Researcher: The target is the delta subunit of 2-oxoglutarate ferredoxin oxidoreductase, from bacteria, possibly just one domain of it. The starting design is an antibody Fv, a VH and a VL, each numbered sequentially from its first residue. How does it sit on the target?
Target sequence: MAKMTVLFERCKGCGLCTTACPKHIVAISKEKRNKKGYFTAACTDDAACIGCAMCAMMCPDCAITVEK
Starting design: VH: EVQLVESGGVLVKPGGSLKLSCAASGFTFSSYFMSWVRQTPEKRLEWVATITDDGDNTYYTDDVKGRFTVSRDNARNNLFLQMSHLRSEDTGIYYCSRITRYMIFDFWGRGTTLTVSS VL: DIQMTQSPTSLSVSVGETVTITCRISENIYKVLAWYQQKEGKSPQLLVYAADRLQDGVPSRFSGSGSGTQYSLKINSLQSEDFGNYYCQHFRYGYFTFGGGTKVEIK

Predicted starting complex, target first:
């Protein structure tokens, strides 16, 4: 099962990954901030992830892992 | 040294089929997304197709969906473009391109020329 | 679909002049924009990525700038080897789009 995961404390909330996802399932979550004060990216629909890793390739902070 | 060498471009009649190949060397091919990008006789660049590093996902520009198939052989470091139902507007130079971070084409092959004409 | 307009379509300039090429996009693309150079008879080569980051090995007379919907490539003190075609490119939602190109030629 494909899954993208955001490393909560690494993400700086820049939003580049949200423009990369061909399934439109990556967004900046406004639920809580990490220790550095950032709202972070999150997957909004785990079941729709196809594991393409475009989100991870766009991330300047290397904050996204993709599993298949 | 990174090298990408395309081959297979020829003159083909409309409606015909053709398979392009790209031989990759000088880098870990299986770690990179790869694309086909074509250049029209008017010198416009047009993205054609992308394939993920493991080959599991493919993406196509709308004009070629249903007609073109991108594939890869990671054991032999080859990228392919199978084309069918060719049209005159498919005429151009076809480049094999490597994709890196930020979804950009950081290395391009020398190109292979396809002409679709009666 | 995102519309990209690259201008000018062509430039006729002398060595030593400063050239600015502009790419305008119909929506905010958040600096997800690259510039490529294609010399006559050669393949395109990456110059700039992420709007303003210079690819390794590219001379410092090249620079990229912009944000939102408008981006520029600048060539300070143009050299004879800089003549050719220039293209902007962006990526969004799995799709790549190129600008129409700018031909930079000797006056």
């Amino acid at each position: 099962m494909a899954k993208m995961t955001v490393l909560f404390e690494r993400c700086k909330g820049c939003g580049l990954c949200t423009t990369a996802c061909p399934k439109h399932i990556v967004a900046i979550s406004k639920e809580k901030r990490n220790k550095k004060g950032y709202f972070t990216a999150a997957c909004t629909d785990d079941a729709a992830c196809i594991g393409c890793a475009m989100c991870a390739m766009m991330c300047p902070d290397c904050a996204i892992t993709v599993e298949k | 040294e990174v090298q990408l060498v395309e081959s297979g471009g020829v003159l083909v009649k409309p409606g015909g089929s053709l398979k392009l190949s790209c031989a990759a060397s000088g880098f870990t091919f299986s770690s990179y997304f790869m694309s086909w990008v074509r250049q029209t006789p008017e010198k416009r660049l047009e993205w054609v197709a992308t394939i993920t590093d493991d080959g599991d996902n493919t993406y196509y520009t709308d004009d070629v969906k249903g007609r073109f198939t991108v594939s890869r052989d990671n054991a032999r470091n080859n990228l392919f473009l199978q084309m069918s139902h060719l049209r005159s507007e498919d005429t151009g130079i076809y480049y094999c391109s490597r994709i890196t971070r930020y979804m950009i084409f950081d290395f391009w092959g020398r190109g292979t020329t396809l002409t679709v004409s009666s | 679909d995102i519309q990209m307009t690259q201008s000018p379509t062509s430039l006729s300039v002398s060595v030593g002049e400063t050239v600015t090429i502009t790419c305008r996009i119909s929506e905010n693309i958040y600096k997800v924009l690259a510039w490529y150079q294609q010399k006559e008879g050669k393949s395109p080569q990456l110059l700039v990525y992420a709007a303003d980051r210079l690819q390794d090995g590219v001379p410092s007379r090249f620079s990229g700038s912009g944000s939102g919907t408008q981006y520029s490539l600048k060539i300070n003190s143009l050299q004879s080897e800089d003549f050719g075609n220039y293209y902007c490119q962006h990526f969004r939602y799995g799709y790549f789009t190129f600008g129409g190109g700018t031909k930079v030629e000797i006056k």

Modeller: It sits on a largely greasy patch with a positive charge at one edge. Structures and rankings alike come from a structural model, so every effect discussed here is a plausible prediction that no experiment has checked. In VH, Phe33 and Tyr59 lie against target Met54, with Phe33 also reaching Met57 and Tyr59 reaching Pro22. Asp54 and Asp56 form salt bridges with target Lys68. In the third VH loop, the Arg101 side chain hydrogen-bonds to the backbone of target Cys59, Tyr102 pairs backbone to backbone with Met57 while its ring covers Met58 and Pro60, and Met103 nestles among Met54, Met57 and Met58. In VL, Phe91 covers Ala20, Met54 and Met58, Val32 touches Met58, Tyr30 rests on Thr19, and Tyr93 packs on Thr19 and His24 while its backbone hydrogen-bonds to that of Thr19.

Researcher: Take Tyr30, in the first VL loop. What does p.Tyr30Asp do there?

Modeller: This mutant is computed to be favorable and becomes the baseline. Tyr30 lays its ring on target Thr19; Asp30 is shorter and charged, and only grazes Leu16. A contact is lost, yet the ranking improves, and the listed contacts don't explain why.

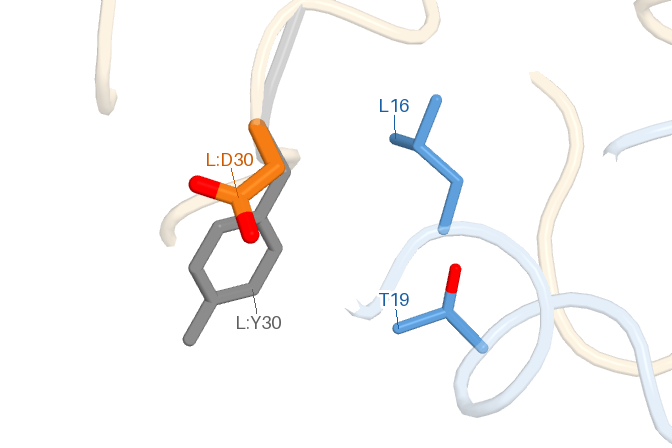
Close-up of p.Tyr30Asp in VL beside target Leu16 and Thr19, with the old side chain in gray, the new one in orange and the target's residues in blue. Each close-up shows one of several predicted models, with close polar atoms joined by dashes; the description keeps to bonds found in a majority of the models.

Researcher: With Asp30 in place, consider Phe91 in the third VL loop. How does p.Phe91Leu fare?

Modeller: It ranks worse, so Phe91 stays. The phenyl ring spans target Ala20, Met54 and Met58, whereas Leu91 keeps only Ala20. The likely reason is size: leucine is too small to cover both methionines as well. VH Thr52 also loses its packing on target Cys52 in this mutant.

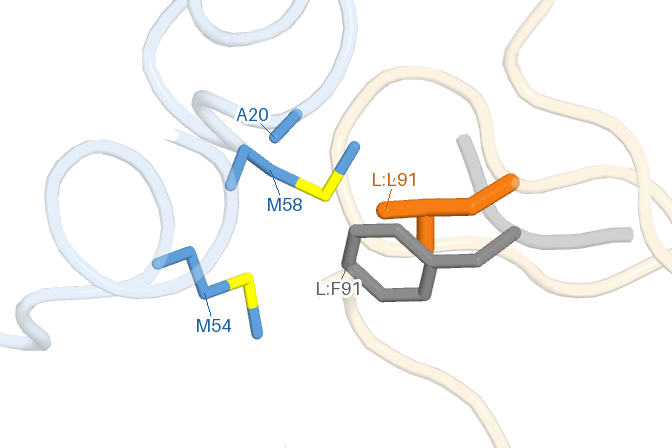
Close-up of p.Phe91Leu in VL with target Ala20, Met54 and Met58.

Researcher: Met103, in the third VH loop, touches three methionines. What about p.Met103Leu?

Modeller: Computed binding hardly moves, and the baseline is kept. Leu103 still packs on target Met57 and Met58 but gives up Met54, and VH Thr52 again loses Cys52. Both side chains are nonpolar and similar in bulk, which probably accounts for the near tie.

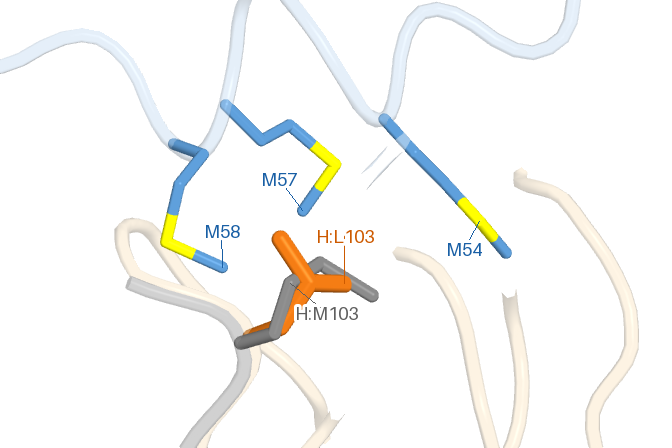
Close-up of p.Met103Leu in VH with target Met54, Met57 and Met58.

Researcher: Next, a double mutant: p.Phe33Trp in the first VH loop with p.Tyr93Gly in the third VL loop.

Modeller: It is expected to reduce affinity by a large margin, and neither replacement is kept. Trp33 actually touches more of the target than Phe33, adding Cys52 and Ala53 to Met54 and Met57. Gly93 keeps the backbone hydrogen bond to Thr19 but has no side chain to cover Thr19 and His24. That missing ring may be the main cost, though the pair can't be separated. VH Thr52 loses its contact with Cys52 here too.

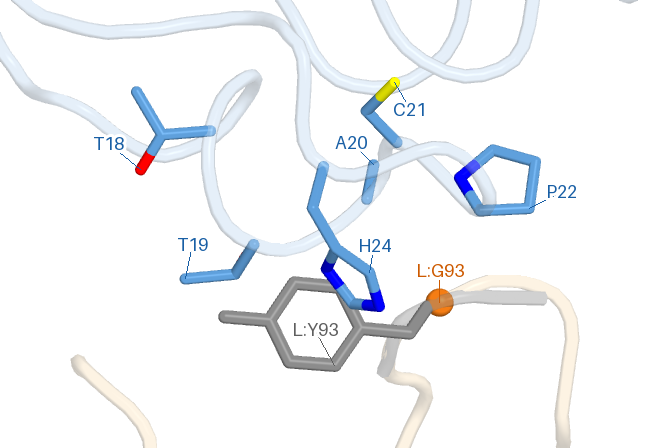
Close-up of p.Tyr93Gly in VL with target Thr18, Thr19, Ala20, Cys21, Pro22 and His24.

Researcher: Now three together: p.Thr52Ile in the second VH loop, p.Met103Phe in the third, and p.Gly94Ala in the third VL loop.

Modeller: The triple mutant ranks better, and all three replacements join the baseline. Ile52 packs on target Cys52 as Thr52 did, and Phe103 holds the same three methionines as Met103. Ala94 now packs on Met54, where Gly94 only brushed Ala20, Pro22 and Met54. Each change adds nonpolar surface or bulk, which plausibly suits this greasy patch, but no single one can take the credit.

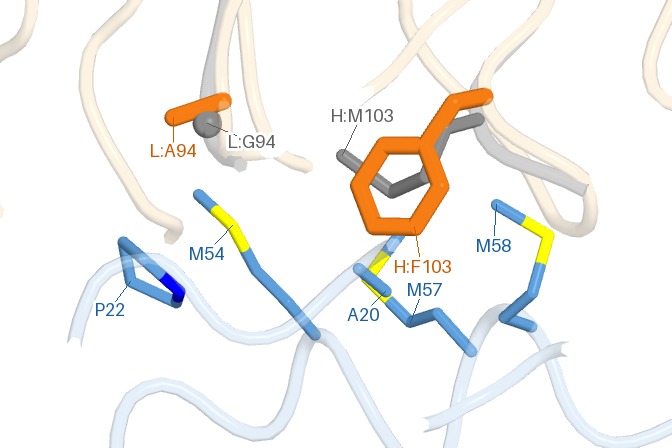
Close-up of p.Met103Phe in VH and p.Gly94Ala in VL with target Ala20, Pro22, Met54, Met57 and Met58.

Researcher: On that new baseline, back to VL Phe91, this time as p.Phe91Pro.

Modeller: Computed binding goes down, so phenylalanine remains. In the current baseline Phe91 packs on target Ala20 and Met58; Pro91 does little more than graze Met58. VL Val32 picks up a contact with Leu16, but that doesn't rescue the ranking. As with leucine, the likely problem is a side chain too small to replace the ring.

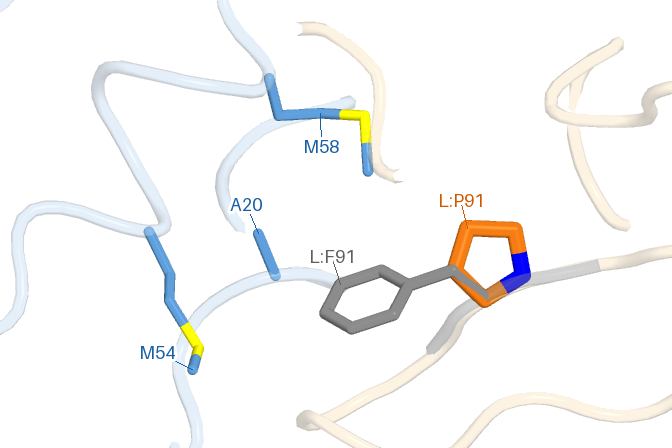
Close-up of p.Phe91Pro in VL with target Ala20, Met54 and Met58.

Researcher: What of p.Asn57His in the second VH loop combined with p.Arg92Glu in the third VL loop?

Modeller: That double mutant is computed to be favorable, and both replacements are carried forward. Asn57 makes only slight contact with target Ile50 and Cys52, while His57 packs on Ile50, perhaps because its ring offers more surface. At position 92 the charge is reversed, yet arginine and glutamate alike merely brush Thr19, so the contacts are silent on what Glu92 contributes. The two are not tested apart.

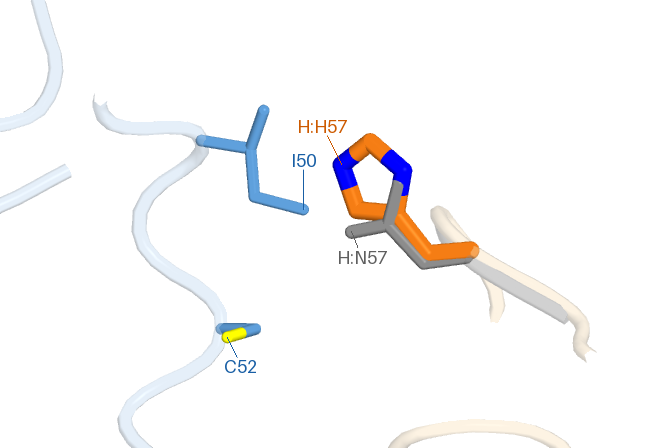
Close-up of p.Asn57His in VH with target Ile50 and Cys52.

Researcher: Suppose position 52 goes back, as p.Ile52Thr, together with p.Phe103Leu, both in VH.

Modeller: This mutant ranks far worse, and the baseline stands. Ile52 packs on target Cys52; Thr52 here has no lasting contact with the target. Leu103 still reaches Met54, Met57 and Met58, just as Phe103 does. The visible loss is therefore at position 52, where threonine is smaller and more polar, but the pairing leaves the blame unproven.

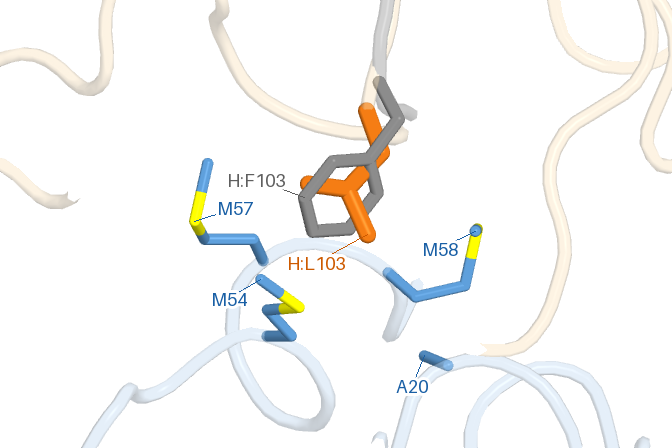
Close-up of p.Phe103Leu in VH with target Ala20, Met54, Met57 and Met58.

Researcher: And a triple: p.Phe103Met in VH with p.Asp30Trp and p.Val32Trp in the first VL loop?

Modeller: The result is strongly unfavorable in the prediction, and none of the three is adopted. Met103 keeps all three methionine contacts. Trp30 only skims target Cys14, Leu16 and Thr19, while Trp32 packs on Leu16 as well as Met58. On paper little is lost, so the contacts don't account for the drop. Crowding from two bulky tryptophans in one loop is a possible cause, no more than that.

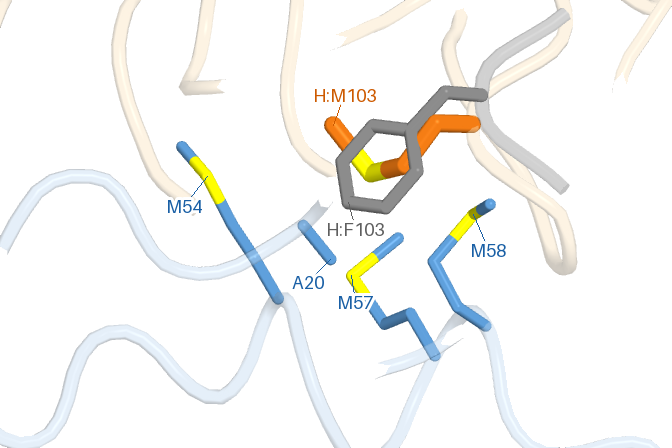
Close-up of p.Phe103Met in VH with target Ala20, Met54, Met57 and Met58.

Researcher: How does p.Tyr102Phe with p.Phe103Leu, side by side in the third VH loop, compare?

Modeller: It ranks level with the baseline, which is retained. Phe102 keeps everything Tyr102 has: the backbone hydrogen bond with target Met57 and the packing on Met58 and Pro60. This suggests that the tyrosine's hydroxyl adds little. Leu103 loses Met54 but holds Met57 and Met58.

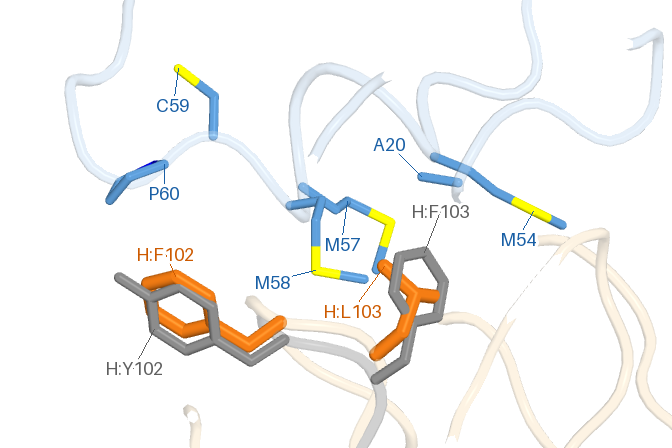
Close-up of p.Tyr102Phe and p.Phe103Leu in VH with target Ala20, Met54, Met57, Met58, Cys59 and Pro60.

Researcher: Then p.Asp56Gln and p.Phe103Tyr in VH, plus p.Tyr93Gln in VL.

Modeller: Computed binding falls steeply, and the baseline is unchanged. The model doesn't settle on a trustworthy placement for this mutant, so its new contacts can't be read. What is at stake is clear from the baseline: the Asp56 salt bridge with target Lys68, Phe103 among the methionines, and Tyr93 on Thr19 and His24. Glutamine has no charge to offer Lys68, which may contribute, but the three effects can't be untangled.

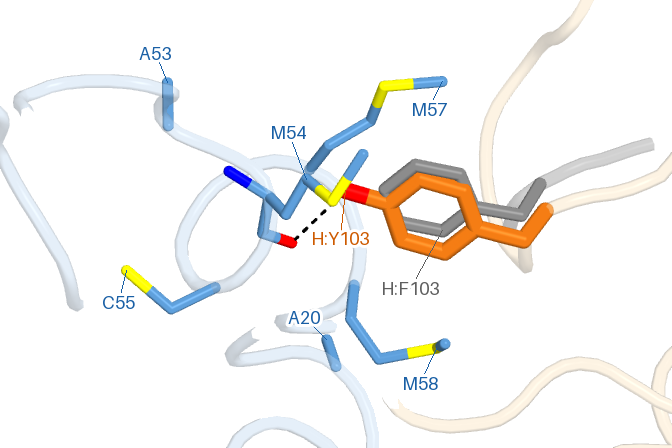
Close-up of p.Phe103Tyr in VH with target Ala20, Ala53, Met54, Cys55, Met57 and Met58.

Researcher: A smaller step: p.Ile99Val, early in the third VH loop.

Modeller: The ranking is essentially unchanged, and Ile99 stays. Both side chains just brush target Met57. Valine is only slightly smaller and equally nonpolar, so a neutral result fits a position at the margin of the interface.

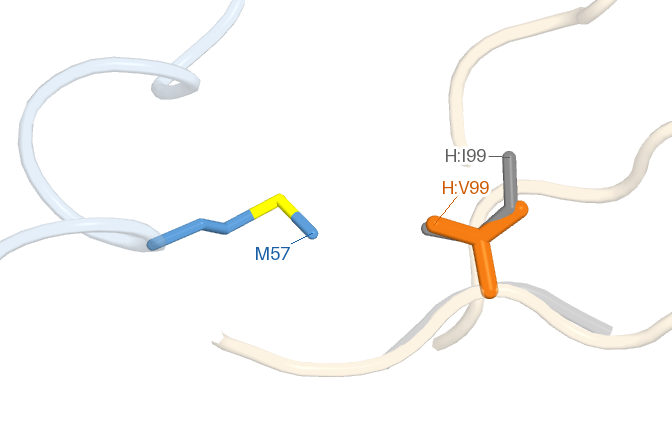
Close-up of p.Ile99Val in VH with target Met57.

Researcher: What if one of the two acids facing Lys68 goes, as p.Asp54Thr in VH?

Modeller: This is expected to reduce affinity, and Asp54 is kept. Aspartate forms a salt bridge with target Lys68; Thr54 is left with a passing touch. The simplest reading is lost charge pairing, since threonine is neutral. Asp56 is still present in this mutant, and evidently does not make up the difference.

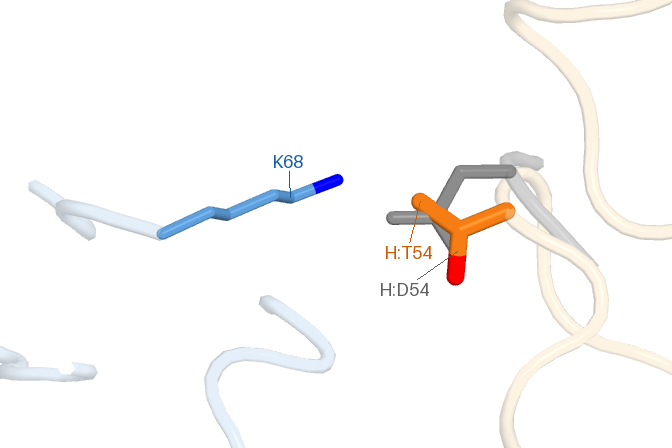
Close-up of p.Asp54Thr in VH with target Lys68.

Researcher: And the other acid, as p.Asp56Gly alongside p.Phe103Leu, again in VH?

Modeller: The pair ranks worse, so both baseline residues remain. Gly56 has neither charge nor side chain, and the salt bridge with target Lys68 disappears. Leu103 keeps Met57 and Met58 but not Met54. Because leucine at 103 also appears in the mutant with Phe102 that ranks level, the lost acid is the likelier culprit, though this isn't isolated.

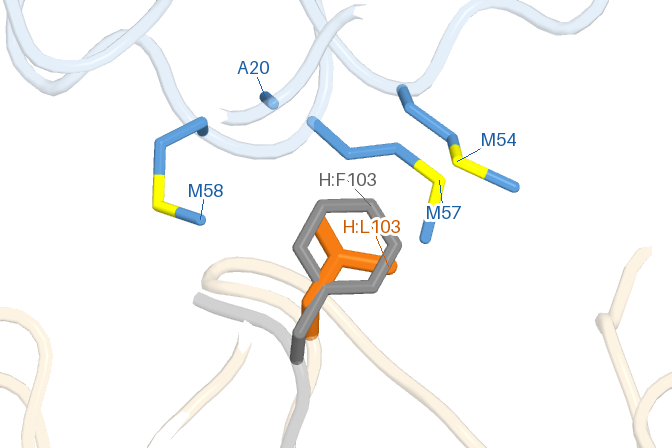
Close-up of p.Phe103Leu in VH with target Ala20, Met54, Met57 and Met58.

Researcher: Consider p.Arg101Thr in VH with p.Tyr93Phe in VL.

Modeller: It is computed to be highly unfavorable, and neither replacement is taken up. Phe93 preserves every listed contact of Tyr93: the backbone hydrogen bond to target Thr19 and the packing on Thr19 and His24. Thr101, by contrast, loses the side-chain hydrogen bond to the backbone of Cys59 and only skims Met57 and Met58. VH Tyr102 also loses its backbone bond with Met57. VH His57 gains a side-chain hydrogen bond to the backbone of Ile50 and packing on Cys52, which doesn't compensate. Suspicion falls on the shorter, uncharged Thr101, without proof.

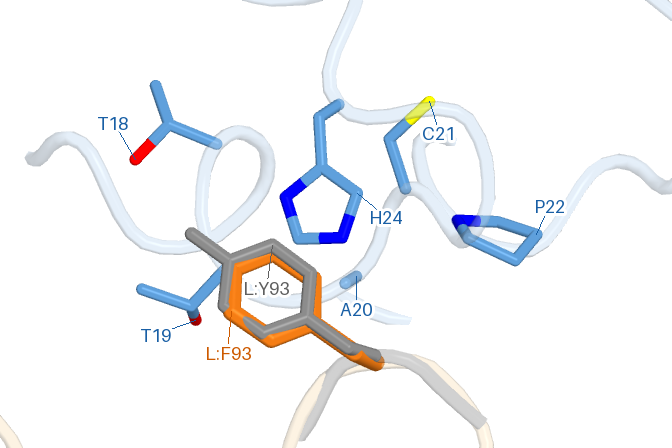
Close-up of p.Tyr93Phe in VL with target Thr18, Thr19, Ala20, Cys21, Pro22 and His24.

Researcher: VL Phe91 once more, now keeping the ring: p.Phe91Tyr.

Modeller: It ranks worse, and phenylalanine stays. The contacts alone would suggest otherwise: Phe91 packs on target Met58 in the current baseline, while Tyr91 packs on Ala20 and Met58 and adds a side-chain hydrogen bond to the backbone of Ala20. They don't explain the result. One possibility is that the polar hydroxyl costs more in this greasy setting than its new bond returns.

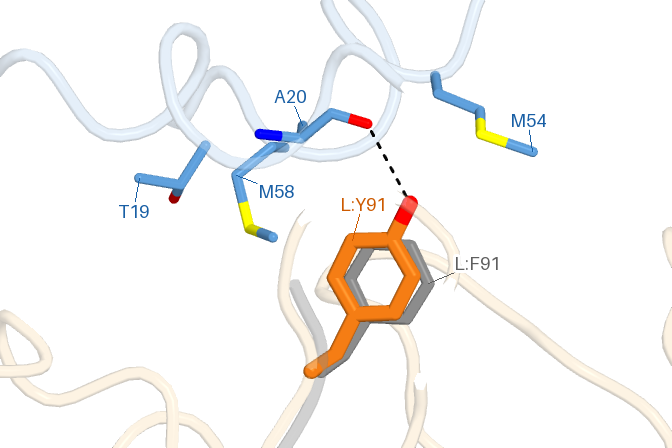
Close-up of p.Phe91Tyr in VL with target Thr19, Ala20, Met54 and Met58.

Researcher: And p.Tyr59Gln, in the second VH loop?

Modeller: Computed binding goes down sharply, and Tyr59 is retained. The tyrosine ring packs on target Pro22 and Met54; Gln59 makes no lasting contact. Glutamine is polar and lacks a ring, so it is probably a poor substitute against two nonpolar residues.

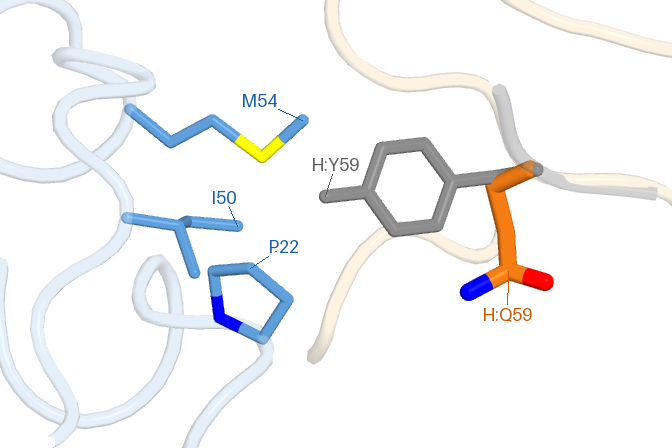
Close-up of p.Tyr59Gln in VH with target Pro22, Ile50 and Met54.

Researcher: Which design stands as the overall best, and how does it differ from the start?

Modeller: It is the baseline that carries Ile52, His57 and Phe103 in VH, and Asp30, Glu92 and Ala94 in VL. It ranks far better than the starting design, and the model places its interface with confidence.
Final design: VH: EVQLVESGGVLVKPGGSLKLSCAASGFTFSSYFMSWVRQTPEKRLEWVATIIDDGDHTYYTDDVKGRFTVSRDNARNNLFLQMSHLRSEDTGIYYCSRITRYFIFDFWGRGTTLTVSS VL: DIQMTQSPTSLSVSVGETVTITCRISENIDKVLAWYQQKEGKSPQLLVYAADRLQDGVPSRFSGSGSGTQYSLKINSLQSEDFGNYYCQHFEYAYFTFGGGTKVEIK

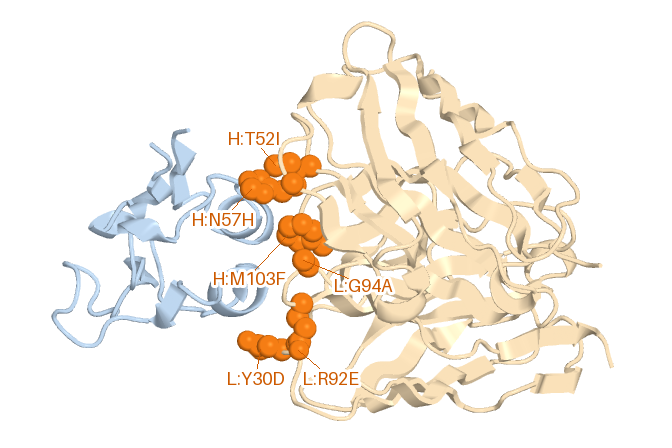
The whole final complex, with the target in pale blue, the binder in pale orange, and the side chains that differ from the start as orange spheres.

Researcher: So what does this target want from a binder?

Modeller: The predictions favor a nonpolar, partly aromatic surface over the target's methionines, with acids at its charged edge. The clearest evidence comes from replacements made alone. VL 91 favors phenylalanine: leucine, proline and tyrosine all rank worse. VH 59 favors an aromatic ring over Pro22 and Met54, and glutamine there is sharply unfavorable. VH 54 favors an acid facing Lys68; VH 56 probably does too, though its losses always come with other changes.

Other lessons are softer. VH 103 accepts methionine, leucine or phenylalanine, so nonpolar bulk seems to matter more than exact shape; tyrosine appears only in a poor triple mutant. Isoleucine at VH 52 and histidine at VH 57 belong to favorable combinations, as does alanine at VL 94, but none is proven alone. Arginine at VH 101 and an aromatic residue at VL 93 look worth keeping, with the same reservation. VH 99 tolerates valine. Aspartate at VL 30 is favorable for reasons the contacts don't show.

What to avoid, on these predictions, is shrinking or adding polarity to the side chains that cover the methionines, and neutralizing the acids near Lys68. Extra contacts are also no guarantee: Tyr91 gains some and still ranks worse.